Substitutions in a minibinder against a universal stress protein

The target was a universal stress protein family protein.

Target sequence: MDVLMGLGGSDESIKTLRRTIERTREVDDDLTVAILEKPESKRSQEEMREQAEELLDGTDIDADIVELEGDPGSALVDYAEQGEFDQLVIGGGTLSPMGKIQLGPITEFVLLNAPTTVKLVR

Starting binder sequence: DFSNEEELLIKLTKDGDYYTINIKTYYKDGGVEVREVLVPAKEFVKKFAKILEELGLEVDEEKFASELDN

Structure prediction before any mutation:
Amino acid sequence: MDVLMGLGGSDESIKTLRRTIERTREVDDDLTVAILEKPESKRSQEEMREQAEELLDGTDIDADIVELEGDPGSALVDYAEQGEFDQLVIGGGTLSPMGKIQLGPITEFVLLNAPTTVKLVR
Amino acid sequence: DFSNEEELLIKLTKDGDYYTINIKTYYKDGGVEVREVLVPAKEFVKKFAKILEELGLEVDEEKFASELDN
């Protein structure tokens, strides 16, 4: 299965990447990590690439890493369509004080517009 | 019980005047649940938002409507 994961630069995004790498190994999927351009992000795209490479270096999978430019949601959806990916992976949001998961704006956009199945990792 | 949920897989398919909403839920204990809901396109935003809220996700219905209108 061809899997695309959007990597946003938060600690939650890194957690999602770890989970996705584990799943990729278990089911022998083809993984591509798309580093998103988020100006408010904790990490730069260069830092995110380094983190992704470090996590992949500890594994036997050979995943592609790409850096996307422009609006994160639109760029991710367009890339998923162009690459004919089977699945799009993105973080499932953050826990609210009310015990519900709050979706981020990128995740909401992706859910409505993706040409693929979208996996939310919790 | 949302505390037992691990992963959600969601796929939307639009077919003319209808959407099909496919949801697959993986649970921490290994359980799997599959839902398929057919909704009229006119009702899609409200029903999809309701389904997501039932799954423990907070969504902005007005924003969803705005995204679909563009």

All structures and effects on binding described here were computed, and none has been tested by experiment.

The first mutant carried tryptophan in place of Phe44 and isoleucine in place of Phe64, in the binder's first and second helices. In the starting design, the initial reference, both rings lay against target Leu112, and Phe64 also met target Glu108. The calculation disfavored the pair. Both new residues still reached Leu112, but Ile64 lost Glu108. The smaller side chain may have covered the target helix less well, though the tryptophan could also have contributed.

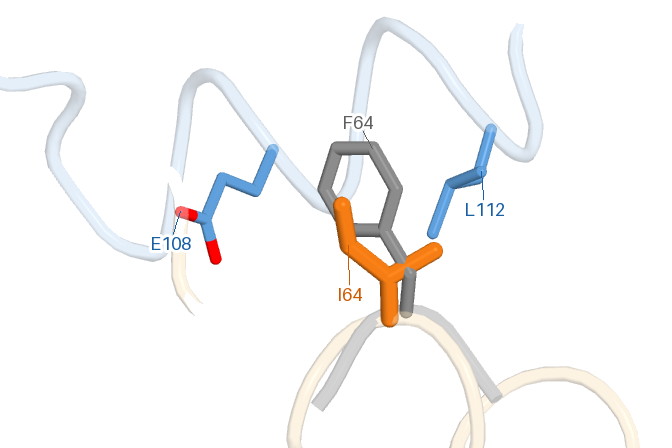
Isoleucine (orange) in place of binder Phe64 (gray), with target Glu108 and Leu112 in blue. Here and below, any dashes link polar atoms that lie close in one sampled model; the text follows the consensus of the predictions, so the two can differ.

Next came threonine in place of Ile10 and arginine in place of Glu58. Ile10, in the first strand, touched target Leu111 and made a backbone hydrogen bond with Val118; Glu58, in a loop, paired with the backbone of target Ile101 and rested on Gln102. This mutant was strongly disfavored. It could not be placed reliably on the target, so no contacts were available to explain the result.

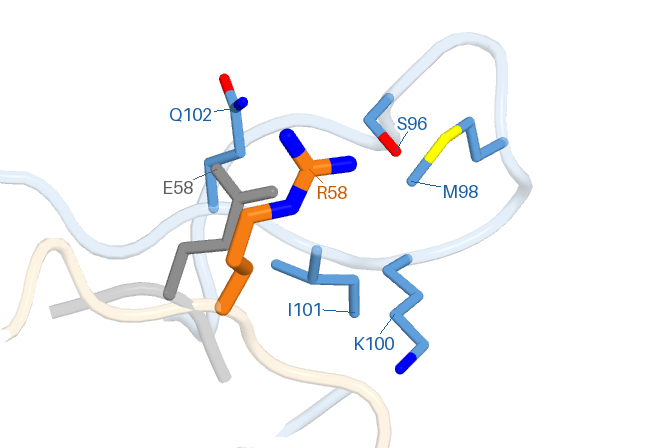
Arginine in place of binder Glu58, with target Lys100, Ile101 and Gln102.

Near the binder's C terminus, isoleucine in place of Glu67 was combined with valine in place of Asp69. Glu67, in the second helix, lay against target Phe109 and Leu112, while Asp69 had no lasting contact. The pair was computed to be favorable and became the reference. Ile67 added packing against target Glu108, Val69 settled against Phe109 and Asn113, and both hydrogen-bonded to Asn113 through their backbones. Removing acids beside a partly hydrophobic, partly acidic helix probably helped, although neither substitution was tested alone.

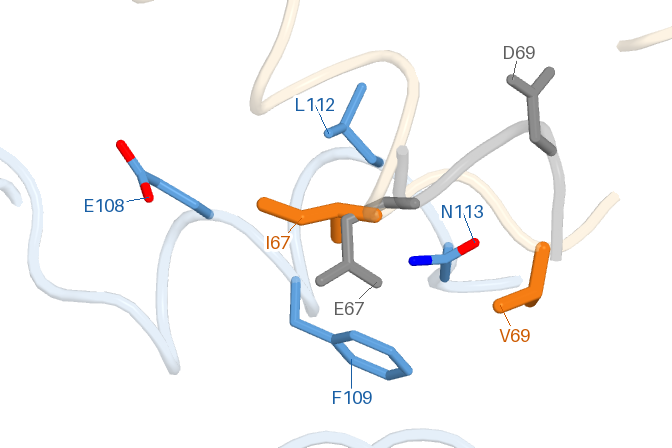
Isoleucine and valine in place of binder Glu67 and Asp69, with target Glu108, Phe109, Leu112 and Asn113.

The following mutant had alanine in place of Glu7, a first-strand residue salt-bridged to target Lys119, and arginine in place of Ile67, which spanned target Glu108, Phe109 and Leu112. It was favored by the calculation, and both substitutions were carried forward. Ala7 still touched Lys119 without the charge pair. Arg67 exchanged Leu112 for target Pro105 and took over a salt bridge to Glu108 from binder Lys63. Arginine plausibly suited the site because its long stem could pack while its tip paired with the acid, but the alanine's share was unknown.

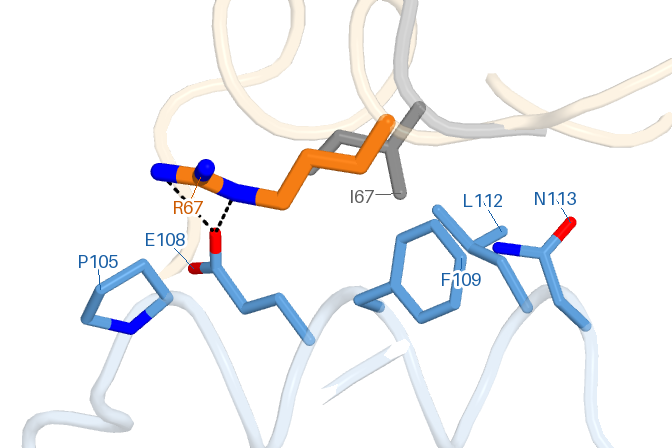
Arginine in place of binder Ile67, with target Pro105, Glu108 and Phe109.

Aspartate was then tried in place of Glu6, a first-strand residue whose backbone paired with that of target Arg122. The calculation was indifferent, and the reference stood. Asp6 kept the bond and also lay against Arg122, while binder Ile10 and Lys11 lost some packing. A backbone bond would be expected to tolerate a shorter side chain.

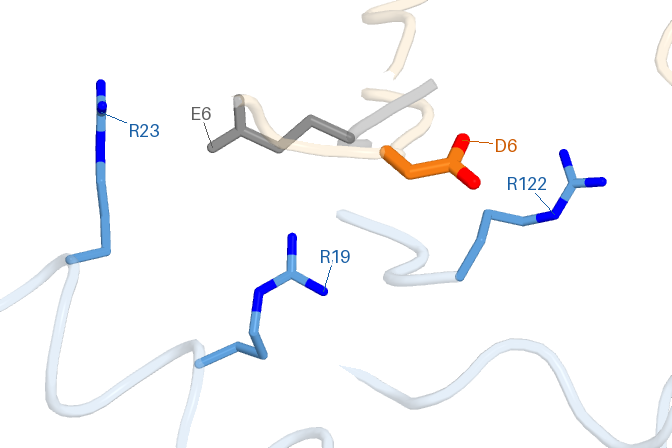
Aspartate in place of binder Glu6, with target Arg19, Arg23 and Arg122.

Two loop positions changed together, with isoleucine in place of Glu5 and tyrosine in place of Leu57. Glu5 had formed a salt bridge with target Arg122, and Leu57 had touched target Ile101 and Leu103. The calculation favored this mutant, making it the reference. Ile5 stayed against Arg122 without the bridge, and Tyr57 kept the leucine's partners while extending to target Leu120 and Arg122. The ring's wider reach may have helped, but some packing along the binder's first strand was lost, and the gain could not be assigned to either substitution.

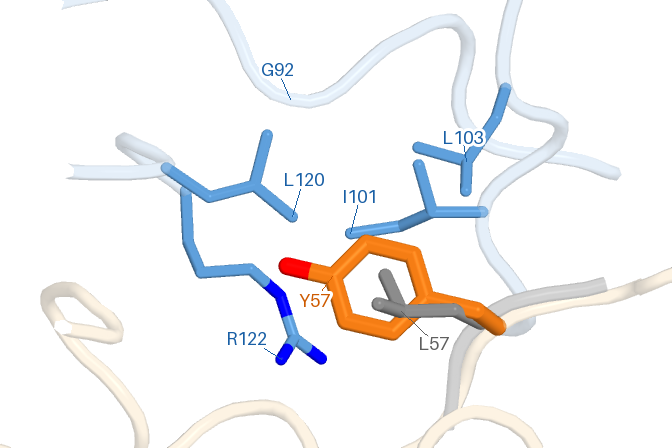
Tyrosine in place of binder Leu57, with target Ile101, Leu103, Leu120 and Arg122.

Serine in place of Phe2 was paired with proline in place of Phe48. The backbone of Phe2, near the N terminus, bonded to target Arg122, and Phe48, in the first helix, covered target Leu111 and Leu112. The result was computed to be highly unfavorable. The binder shifted, Ser2 bonded to the backbone of target Gly99, Pro48 lost Leu111, and binder Gly56 lost its backbone pairing with target Ile101. Proline lacks the amide hydrogen a helix needs, making it the likelier cause, though it was not tested alone.

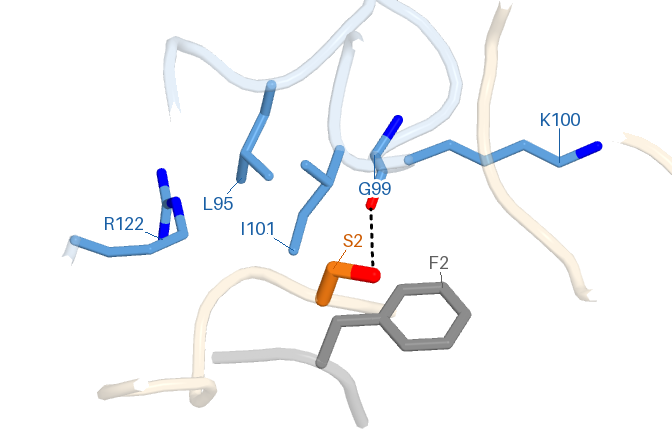
Serine in place of binder Phe2, with target Gly99, Ile101 and Arg122.

Another mutant combined aspartate in place of Glu6, still backbone-bonded to target Arg122, with isoleucine in place of Leu9, which lay across target Thr117 and Lys119. It was computed to be neutral and was not kept. Asp6 gained a salt bridge with target Arg19, whereas Ile9 lost Thr117. These changes may have offset each other, or both may have mattered little.

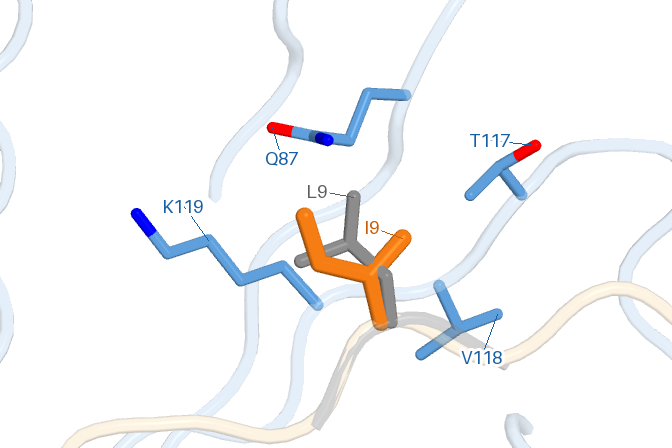
Isoleucine in place of binder Leu9, with target Thr117, Val118 and Lys119.

Methionine was tested in place of Ile10, which in this reference held target Val118 through its backbone. Predicted binding hardly moved, so isoleucine stayed. Met10 preserved the bond and reached target Leu111, while binder Glu58 lost its packing on target Gln102. The longer hydrophobic side chain apparently fitted without offering a net advantage.

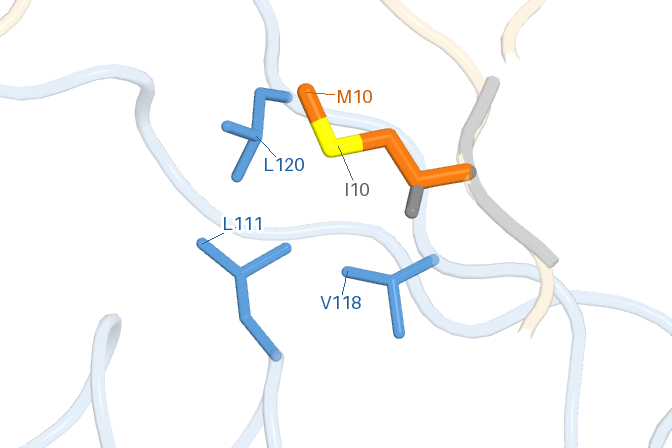
Methionine in place of binder Ile10, with target Leu111, Val118 and Leu120.

Glutamine in place of Ile5, which touched target Arg122, came with arginine in place of Phe64, which rested on target Glu108 and Leu112. The calculation strongly disfavored them. Gln5 kept Arg122, but Arg64 retained only Leu112 and formed no salt bridge with Glu108. Nearby, binder Arg67 and Val69 both lost their packing on target Phe109. A flexible, charged side chain at 64 probably unsettled this hydrophobic patch, although a cost from the glutamine could not be excluded.

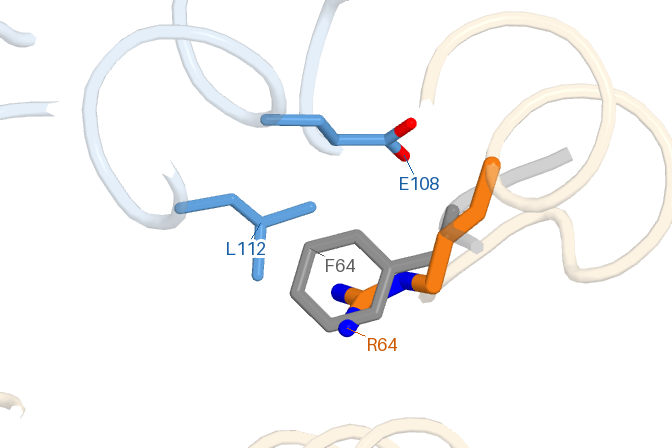
Arginine in place of binder Phe64, with target Glu108 and Leu112.

The next mutant had lysine in place of Glu58 and glutamate in place of Val69. Glu58 had bonded to target Ile101 and Gln102, and Val69 had lain against target Phe109 and Asn113. The pair was neither favored nor disfavored, leaving the reference unchanged. Lys58 lost Gln102 but kept the backbone bond to Ile101, and Glu69 kept the valine's contacts. Both sites may have depended more on backbone than on side chain.

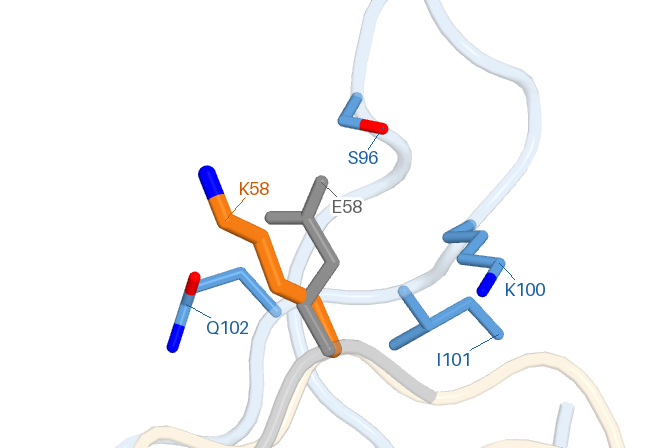
Lysine in place of binder Glu58, with target Ser96, Lys100, Ile101 and Gln102.

Valine in place of Ile10 and arginine in place of Glu58 altered the residues paired with target Val118 and Ile101, respectively. The computed effect was neutral, and neither was adopted. Both backbone bonds survived, Val10 touched target Leu111, and Arg58 lay against target Gln102 without the glutamate's hydrogen bond. Arginine at 58 was thus tolerated here, despite its presence in an earlier, strongly disfavored pair.

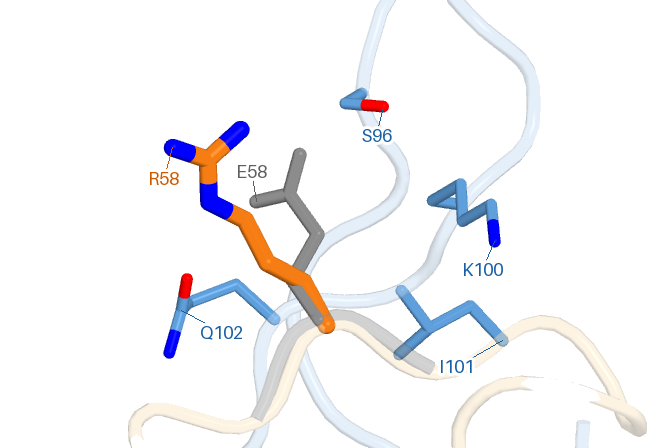
Arginine in place of binder Glu58, with target Ser96, Lys100, Ile101 and Gln102.

Alanine in place of Tyr57 was then combined with lysine in place of Glu58. The tyrosine had spanned target Ile101, Leu103, Leu120 and Arg122, and the glutamate had engaged Ile101 and Gln102. The calculation placed this mutant about level with the reference, which was retained. Ala57 touched only Leu103, and Lys58 kept only the backbone bond. The contacts did not explain why so much lost packing cost so little, but the outcome cautioned against crediting the earlier gain to tyrosine alone.

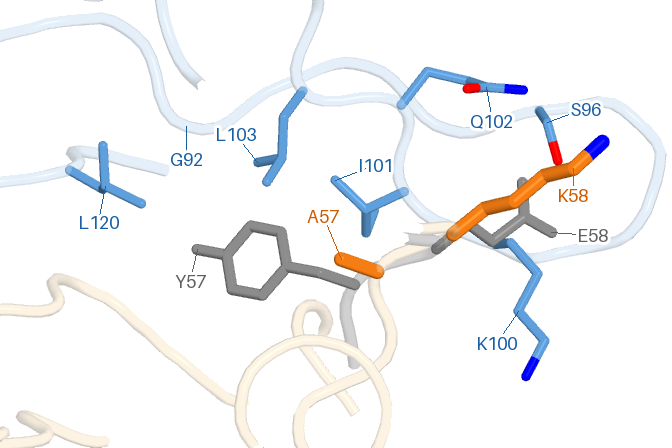
Alanine and lysine in place of binder Tyr57 and Glu58, with target Ile101, Gln102, Leu103 and Leu120.

Threonine in place of Ile10, the backbone partner of target Val118, was tried with leucine in place of Glu53, a first-helix residue that only grazed target Lys100. The outcome was computed to be neutral, and the reference stayed. Thr10 kept the bond and touched target Leu111, while Leu53 remained peripheral. Threonine at 10 and arginine at 58 had now each been tolerated, suggesting that their earlier penalty depended on their combination or on the starting background.

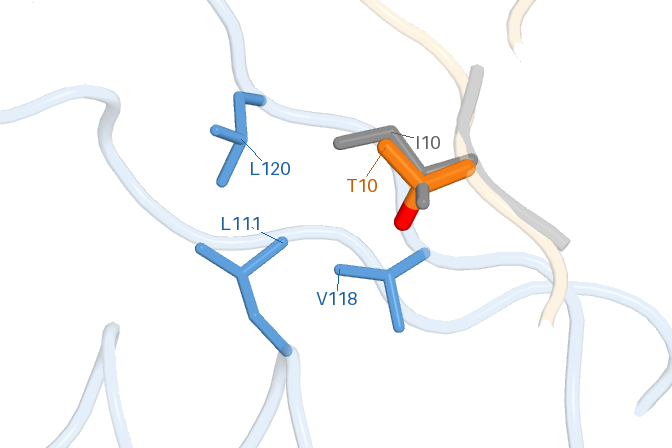
Threonine in place of binder Ile10, with target Leu111, Val118 and Leu120.

A further mutant carried threonine in place of Leu38, a third-strand residue with no persistent target contact, and histidine in place of Leu55, whose backbone bonded to target Arg122 from the first helix. The calculation showed no preference, so neither was kept. Thr38 stayed clear of the target and His55 preserved the bond, which presumably did not require leucine.

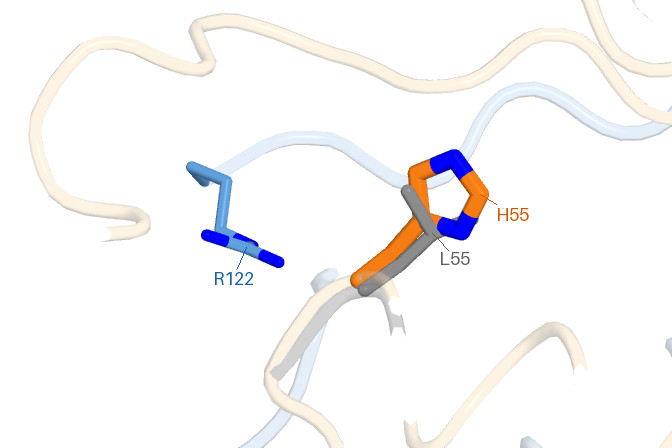
Histidine in place of binder Leu55, with target Arg122.

Lysine in place of Glu58, the partner of target Ile101 and Gln102, was also examined alone. The charge reversal was computed to be neutral and was not carried forward. Lys58 kept the backbone bond and the packing on Gln102, losing the hydrogen bond to that residue. Neither the lost bond nor the negative charge appeared to contribute much.

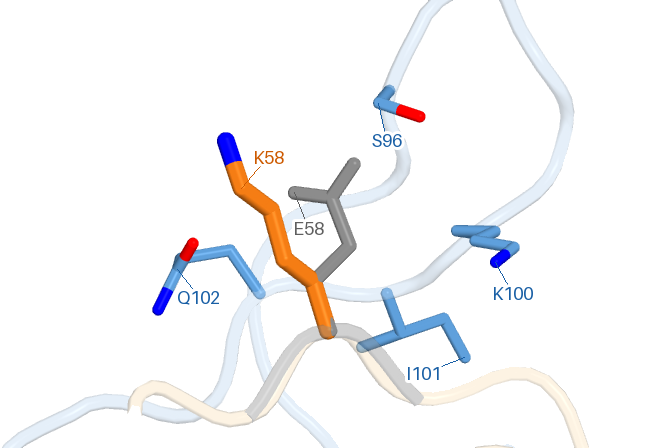
Lysine in place of binder Glu58, beside target Ser96, Lys100, Ile101 and Gln102.

Histidine in place of Phe64 was joined by serine in place of Leu68, just beyond the second helix. Both old residues lay on target Leu112, and Phe64 also on Glu108. This mutant was heavily disfavored by the calculation. His64 kept only Glu108, Ser68 made no stable contact, and binder Arg67 lost packing on target Pro105 and Glu108. The likely cost was the loss of hydrophobic cover over Leu112, to which both substitutions could have contributed.

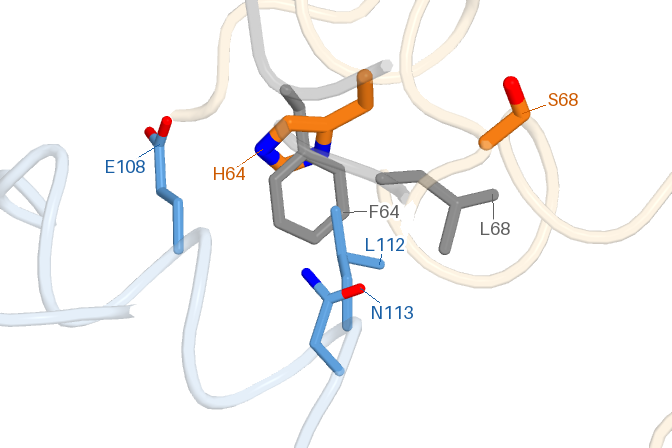
Histidine and serine in place of binder Phe64 and Leu68, with target Glu108, Leu112 and Asn113.

Leucine was tried in place of Tyr26, a second-strand residue with no consistent target contact. The substitution was computed to be favorable and entered the reference. Leu26 only brushed target Lys119, and binder Tyr57 lost its contact with target Arg122. These contacts did not explain the gain; better packing within the binder was one possibility.

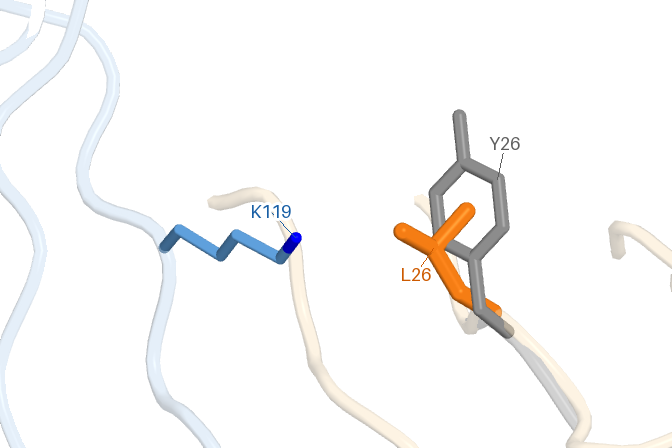
Leucine in place of binder Tyr26, with target Lys119.

That mutant was the best overall, strongly favored over the start by the calculation and with a confidently predicted interface. It carried Ile5, Ala7, Leu26, Tyr57, Arg67 and Val69.

Final binder sequence: DFSNIEALLIKLTKDGDYYTINIKTLYKDGGVEVREVLVPAKEFVKKFAKILEELGYEVDEEKFASRLVN

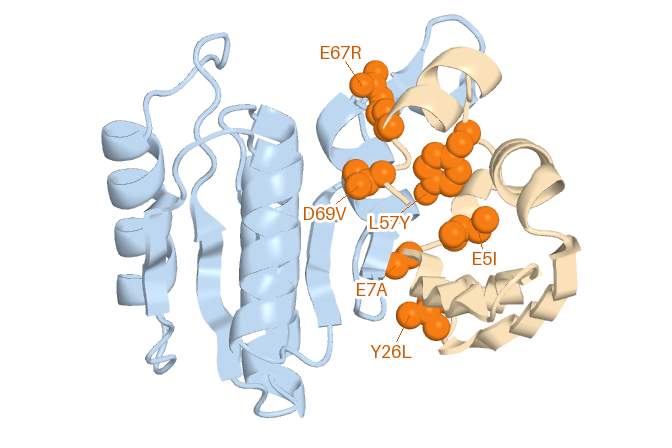
The final complex, with the target pale blue, the binder pale orange and side chains that differ from the start as orange spheres.

The predictions favored a binder that paired with the target's backbone and covered the hydrophobic face of its helix. Binder positions 6, 8 and 10 bonded to target Arg122, Leu120 and Val118, and positions 56 and 58 to Ile101. Side chains at 6, 10 and 58 could vary while those bonds held. Around target Leu111 and Leu112, the preferred residues were large and nonpolar: binder Phe44, Phe48, Phe64 and Leu68. Beside them, the favored mutants placed arginine at 67 against target Glu108 and valine at 69 against Phe109, though glutamate also served at 69. They also carried isoleucine at 5, alanine at 7, a seemingly dispensable tyrosine at 57, and leucine at 26, the only substitution favored in isolation. The changes to avoid, all judged from paired substitutions, were proline in the first helix, replacement of Phe64, and polar or charged side chains over target Leu112.